User: How can a small protein grip a site that combines β-strands, whose backbone needs hydrogen-bond partners, with helices bearing both greasy and charged side chains? The target is a sugar aldolase from Enterobacterales, possibly just one domain, and the binder has 80 residues.

Target: MTTLAKEEHALREEMIRIAASFFQRGYATGSAGNLSLLLPDGNILATPTGSCLGNLDPQRLSKVDPQGEWLSGDKPSKEVRFHLALYRNNPCCKAVVHLHSTWSTALSCLEGLDPQNVIRPFYPPMW

Starting binder: MKSRFGVFKRSPDEIEEDENFLSYLERDDDDNTWLFTLERPPDEDSEEGEIFIGLFPAESEEEARKYALNTKDAVKEELS

Modelled complex:
């Protein structure tokens, strides 16, 4: 097994764990939300269109090139274009998470927030 | 406060409001991986907000802020 193939296999398994964590925590429901990882060969591993983050198959994950051409796996998420824009404009980016969330869901990403104070510490940017 | 994406020390971070976007930057305690979160809250045109999270290595806060700005610009361009 080549070094690249071993690294890709590990990244496929890691994507499964990350996606399941987001789903279990309620940050994504149904088929909402999508993730991607930068592979060592320069291609992108992405969640397929219509997939549920809590039920991904590592062998069916979408592989696309940096221009968005579908290389293998299931058809990529229709929103993969946002991920590609981030990788193109930030060459050090290793992973992208895109979630559809309500205001209160985004605030819960900051563990330890008092529900009565959740707006104050997050919304008034201090500049 | 703690991030649900792991244990993050509160480095000097900046919550910035630009149009309908809020952003902030945090460092992961486990390695020099940085988390940039960009959120578009729900508004009149979208009942469901969006959150984008970019994960990238950086050796300094200055470098991480540069990458965070690139991420924000890229998302805004794709949404426009």

Model: It must satisfy the backbone and cover the greasy patches without burying unpaired charges. Here the binder's fourth strand pairs with target residues Lys94 to Ser101, while its helix lies against target Phe82 and Leu86. All structures and outcomes are model predictions, and experiments might disagree.

User: What does the binder mutant K2R+I15A+I51V+F56M do?

Model: Binder Ile51 pairs with target Leu99 through the backbone, Phe56 rests on target Cys93, Ile15 grazes target Phe122, and Lys2 has no steady partner. Predicted affinity is lower. No reliable pose emerges, so the cause is unclear, and the starting design remains the current lead.

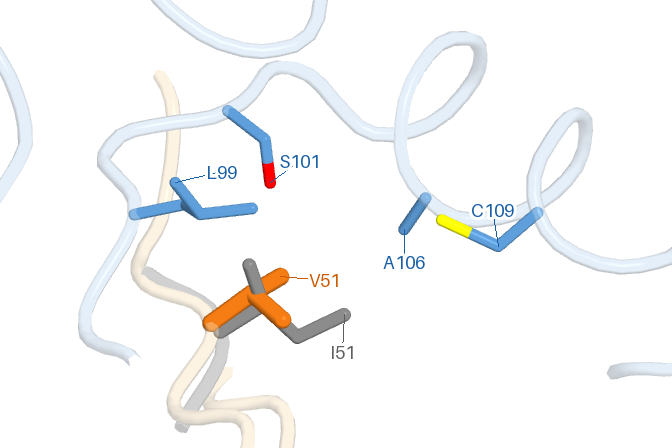
I51V laid onto the earlier pose near target Leu99 and Ala106, with the old side chain gray, the new one orange and target residues blue. These views use one predicted model apiece and draw its polar contacts as dashes; a bond that most other predictions lack is treated as absent in the text.

User: And E26Y+T37I+G54A+A74G?

Model: Binder Glu26 and Thr37 lack steady contacts, Gly54 skims target Ala95, and Ala74 sits against target Ala85 and Asn89. This mutant is predicted to strengthen binding greatly and becomes the current lead, carrying all four replacements forward. The pose shifts: binder Phe52 gains target Leu86, and Leu55 gains target Phe122. The new residues touch lightly at most, with Ile37 brushing target Leu110. Glycine at 74 may let the helix settle closer, but its effect is not isolated.

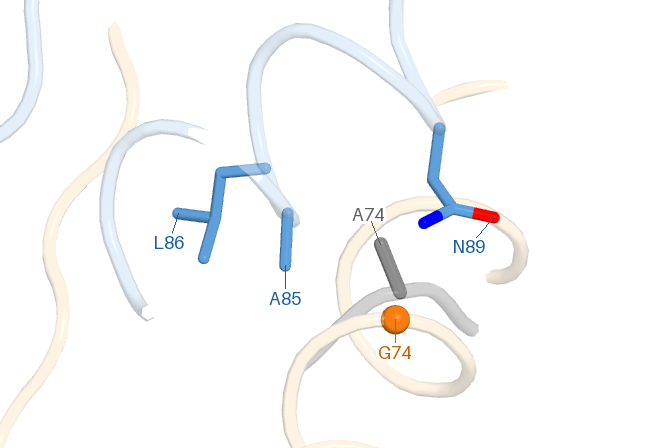
A74G beside target Ala85, Leu86 and Asn89.

User: How about K2I+D31A+T33V+I37R?

Model: Binder Asp31 hydrogen-bonds to target Tyr123, which Thr33 also touches; Ile37 brushes Leu110, and Lys2 is free. The set is predicted to be harmless, leaving the current lead in place. Ala31 loses its contact, while Val33 adds target Trp127 and Arg37 leans on Leu110. Gains and losses may cancel.

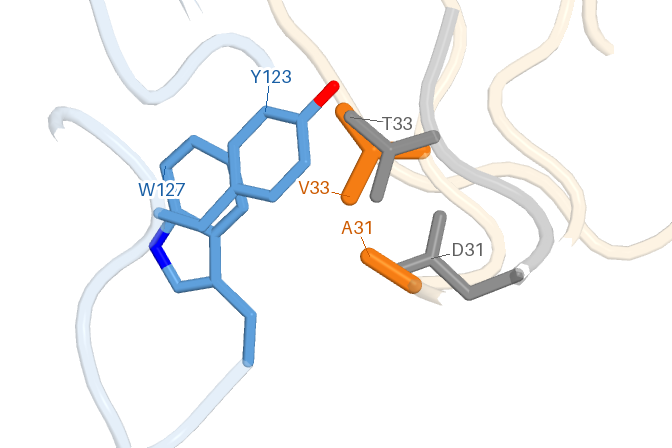
T33V and D31A near target Tyr123 and Trp127.

User: What happens with Y24A+P41M+E50W?

Model: Binder Tyr24 covers target Leu107, Pro41 meets target Trp103, and Glu50 hydrogen-bonds to target His98 and His100. Binding is predicted to weaken sharply, with no dependable pose. Tryptophan cannot accept hydrogen bonds as a carboxylate does, which is one plausible cause; removing the tyrosine ring is another.

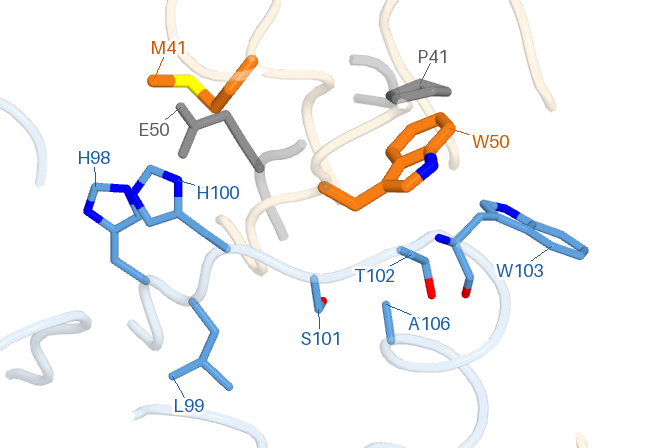
E50W and P41M near target His98, His100 and Trp103.

User: Where does K2E+D30P+G74N land?

Model: Binder Asp30 forms a salt bridge with target Arg120, Gly74 lightly touches Ala85 and Asn89, and Lys2 is unengaged. The mutant ranks far worse. The bridge disappears, and Asn74 presses on Asn89 in a shifted pose. The lost charge pair or the added bulk at 74 could be responsible.

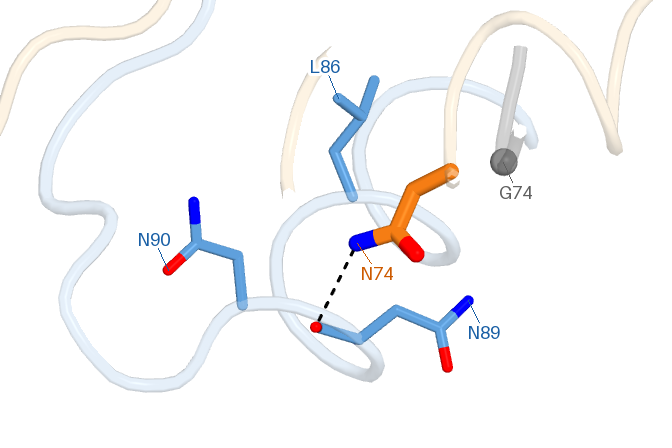
G74N beside target Leu86, Asn89 and Asn90.

User: What of K2I+P41L+P57T+N70A?

Model: Binder Pro41 rests on Trp103, Pro57 on target Cys92 and Lys94, and Asn70 grazes Asn89; Lys2 has no partner. Predicted affinity is about the same, so the current lead stays. Thr57, which unlike proline has a backbone NH, forms a backbone hydrogen bond with Cys92, and Ala70 meets Asn89. Leu41 leaves Trp103 and binder Thr71 loses its bond to target Asn90, perhaps offsetting those gains.

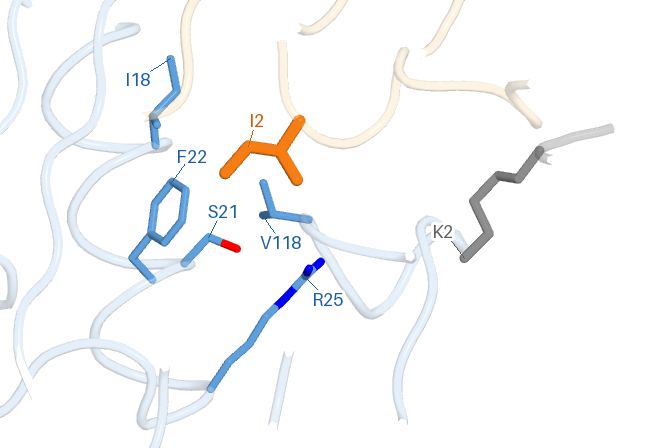
K2I, with the old binder laid onto the new pose, near target Ile18, Phe22 and Arg25.

User: Consider P41W+I51F+Y67V+E78Y.

Model: Binder Pro41 touches Trp103, Ile51 pairs with Leu99, and Tyr67 lies on Asn90 and Cys92. Glu78 bridges to target Arg81 and contacts Phe82 and Ala85. These replacements are predicted to be very harmful, and the model finds no trustworthy pose. Three new aromatic side chains may crowd the interface.

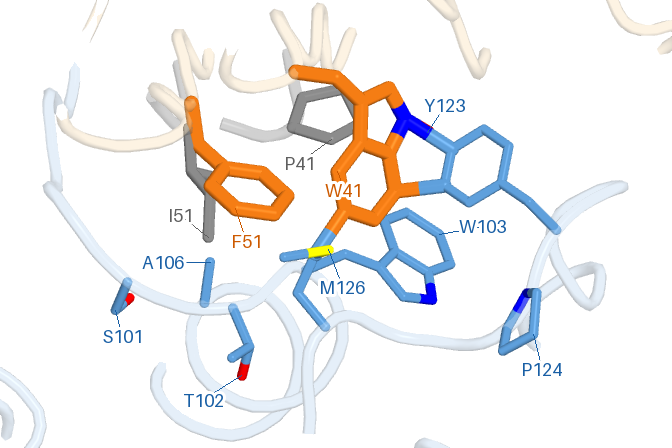
I51F and P41W near target Trp103, Ala106 and Tyr123.

User: What do the predictions say about D31A+E39Y+E50W?

Model: Binder Asp31 bonds to Tyr123, Glu39 skims Trp103 and Leu107, and Glu50 holds both histidines. The mutant is predicted to diminish binding greatly, again without a credible pose. D31A was tolerated in another combination, whereas both mutants containing E50W fare badly. That casts suspicion on the tryptophan without clearing E39Y.

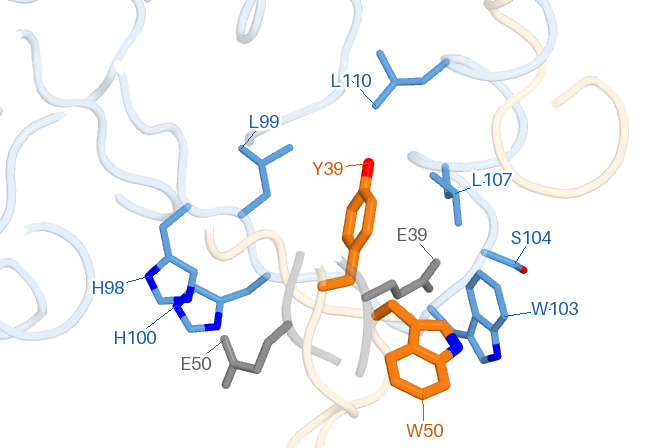
E39Y and E50W laid onto the earlier pose near target His98, His100 and Leu107.

User: How does F56Y+T71H+G74P+E78R compare?

Model: Binder Phe56 touches Cys92, Thr71 contacts Leu86 and bonds to Asn90, Gly74 skims Ala85 and Asn89, and Glu78 pairs with Arg81. Predicted affinity is much lower. In the shifted pose, Tyr56 bonds to Asn90 and Pro74 meets Phe82 and Leu86, but His71 and Arg78 have no steady partners. Proline may distort the helix, and Arg78 may be repelled by target Arg81.

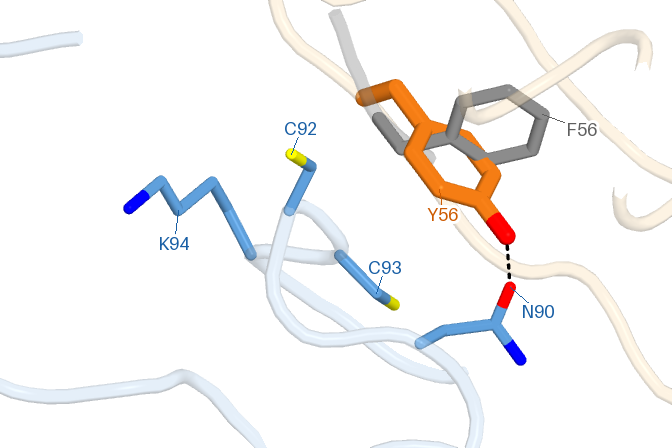
F56Y among target Asn90, Cys92 and Cys93.

User: And F8L+L35A+I51V+L79Q?

Model: Binder Phe8 is free, Leu35 sits on target Ile119 and Phe122, Ile51 pairs with Leu99, and Leu79 covers Phe82. This one ranks worse. Leu8 reaches Leu110, Val51 keeps its backbone pairing and Gln79 stays on Phe82, but Ala35 loses both partners. As the pose moves, binder Glu50 releases His100 and Phe52 leaves Leu86. Poorer greasy coverage may contribute, and I51V now appears in two mutants that rank worse.

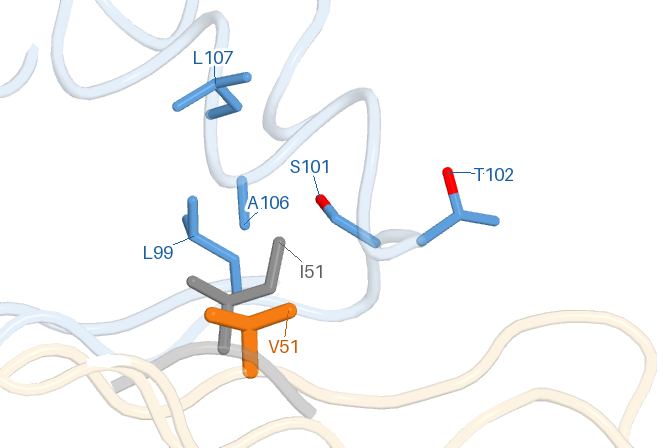
I51V near target Leu99, Ser101 and Ala106.

User: What about K2L+D31N+E50D+N70F?

Model: Binder Lys2 is unpartnered, Asp31 bonds to Tyr123, Glu50 bonds to both histidines, and Asn70 grazes Asn89. Binding is predicted to be essentially unchanged, and nothing is carried forward. Asp50 keeps both histidine bonds, while the other three touch the target only faintly. The carboxylate seems to matter more than its reach.

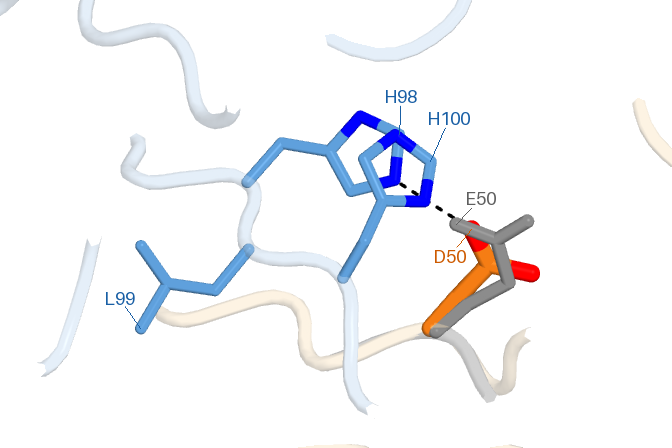
E50D beside target His98 and His100.

User: How does K2H+L35F+I51T+N70M fare?

Model: Binder Leu35 contacts Ile119 and Phe122, Ile51 pairs with Leu99, Asn70 skims Asn89, and Lys2 touches nothing steadily. The mutant ranks about level with the current lead, which stays. Phe35 retains Phe122, Met70 meets Asn89, and Thr51 adds hydrogen bonds to the backbone of target Ser101 and Trp103. These may compensate for binder Gly49 losing Ser101 as the pose shifts; valine has no hydroxyl to offer.

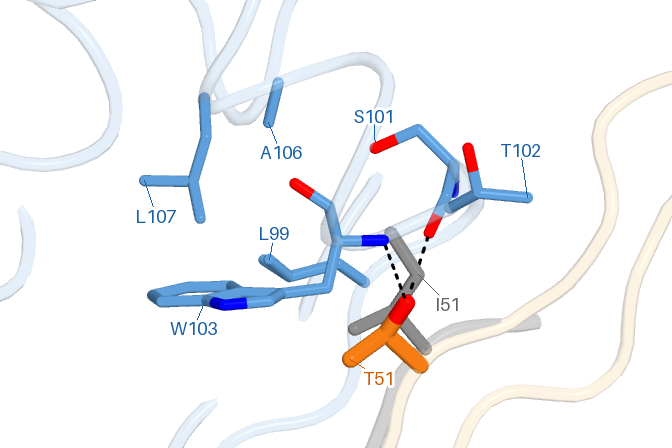
I51T near target Leu99, Ser101 and Trp103.

User: What follows from L35M+E39D+E50K+F52L?

Model: Binder Leu35 lies on Ile119 and Phe122, Glu39 grazes Trp103 and Leu107, Glu50 holds the histidines, and Phe52 spans Phe82, Leu86 and His98. The combination is predicted to weaken binding. Leu52 keeps those partners, but Met35 disengages, Asp39 just brushes target Ala106, and Lys50 makes no histidine bonds. This again suggests that an acid suits position 50.

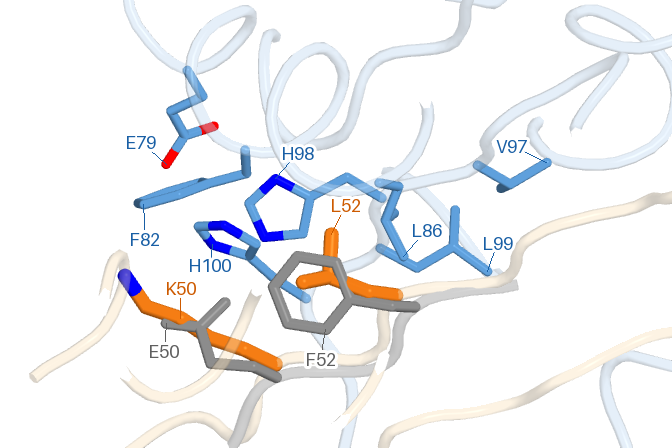
F52L and E50K near target Phe82, Leu86, His98 and His100.

User: Take L22V+L35V+P42L+E48Y.

Model: Binder Leu22 is free, Leu35 touches Ile119 and Phe122, Pro42 meets target Thr102 and Trp103, and Glu48 rests on His100. Together the replacements are predicted to be harmless, and the current lead is kept. Tyr48 stays on His100, but Val35 and Leu42 lose their contacts, and binder Glu50 drops its His100 bond. Those contacts appear dispensable here, so losing the ones at 35 cannot by itself explain the earlier setbacks.

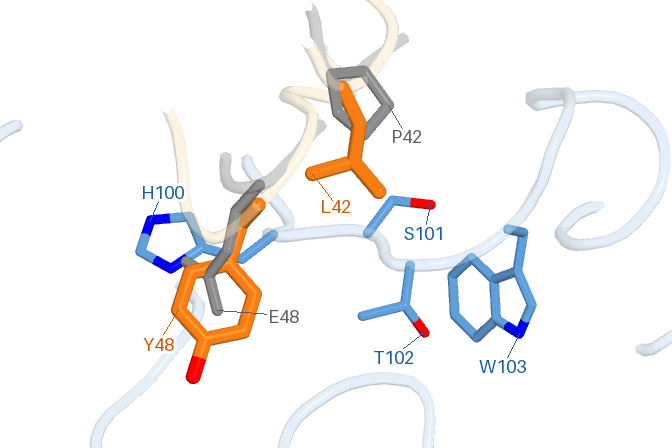
E48Y and P42L near target His100, Thr102 and Trp103.

User: What is the result of F36V+P57T+E78A?

Model: Binder Phe36 has no steady contact, Pro57 touches Cys92 and Lys94, and Glu78 bridges to Arg81 while contacting Phe82 and Ala85. The mutant is predicted to boost binding and becomes the current lead. Thr57 bonds to the Cys92 backbone, Ala78 keeps Phe82 without the bridge, and Val36 stays clear. With the pose shifted, binder Tyr26 reaches Leu110 and Glu77 bonds to Asn89. Longer strand pairing and a smaller residue at 78 may both help, though P57T brought no net gain in other company.

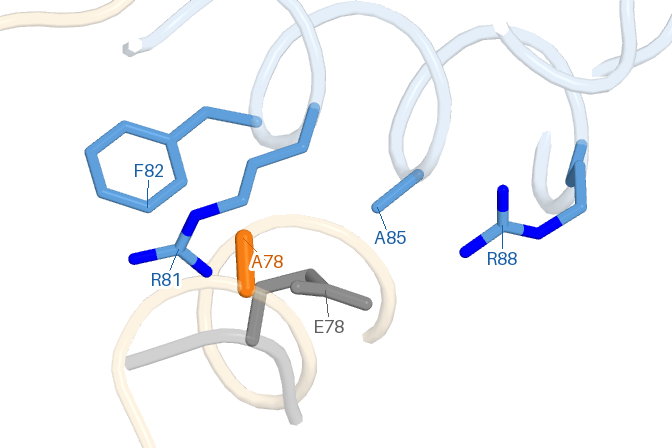
E78A beside target Arg81, Phe82 and Ala85.

User: And R4D+F5M+I53R+E77P?

Model: Binder Arg4 grazes target Glu14, Phe5 covers target Ile18 and Val97, and Ile53 pairs with Val97 while touching target Phe22. Glu77 bridges to target Arg88 and bonds to Asn89. This mutant ranks far worse, with no convincing pose. A charge on the greasy patch or proline in the helix could each be to blame.

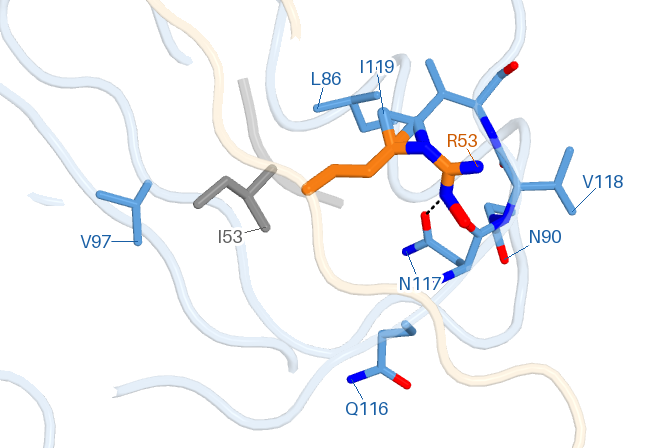
I53R near target Leu86, Val97 and Ile119.

User: Which design is best overall, and what does this target want?

Model: The best carries E26Y+F36V+T37I+G54A+P57T+A74G+E78A. Its predicted affinity is far higher than the start's, and its interface is modelled with confidence.

Final binder: MKSRFGVFKRSPDEIEEDENFLSYLYRDDDDNTWLVILERPPDEDSEEGEIFIALFTAESEEEARKYALNTKDGVKEALS

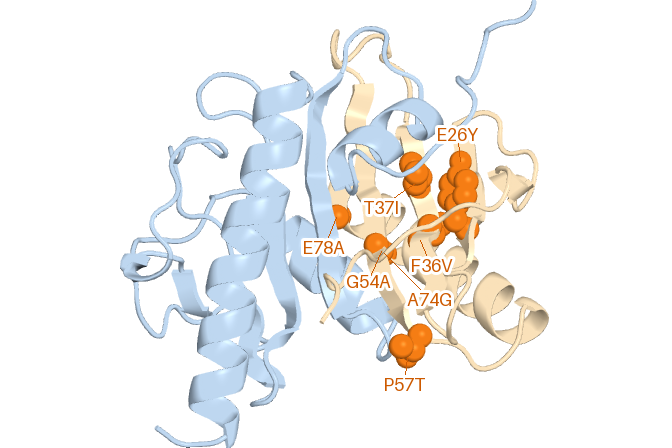
The whole final complex, with the target pale blue, the binder pale orange and side chains that differ from the start as orange spheres.

The predictions favor a binder strand, residues 49 to 57, whose backbone pairs with the target from Ser101 to Cys92. Along it, they favor an acid at 50 for the target's histidines, isoleucine or threonine at 51, and hydrophobic side chains at 52 and 53 for target Phe82, Leu86, Phe22 and Val97. Binder Phe5, Tyr24, Tyr26 and Ile37 cover neighbouring greasy surface.

On the binder helix, they favor small residues at 74 and 78, nonpolar ones at 75 and 79, and Thr71 and Glu77 facing target Asn90, Asn89 and Arg88. They disfavor tryptophan or lysine at 50, valine or phenylalanine at 51, arginine at 53, bulk at 74, tyrosine or arginine at 78, and proline within the helix. Because replacements always come in groups, each preference remains an inference.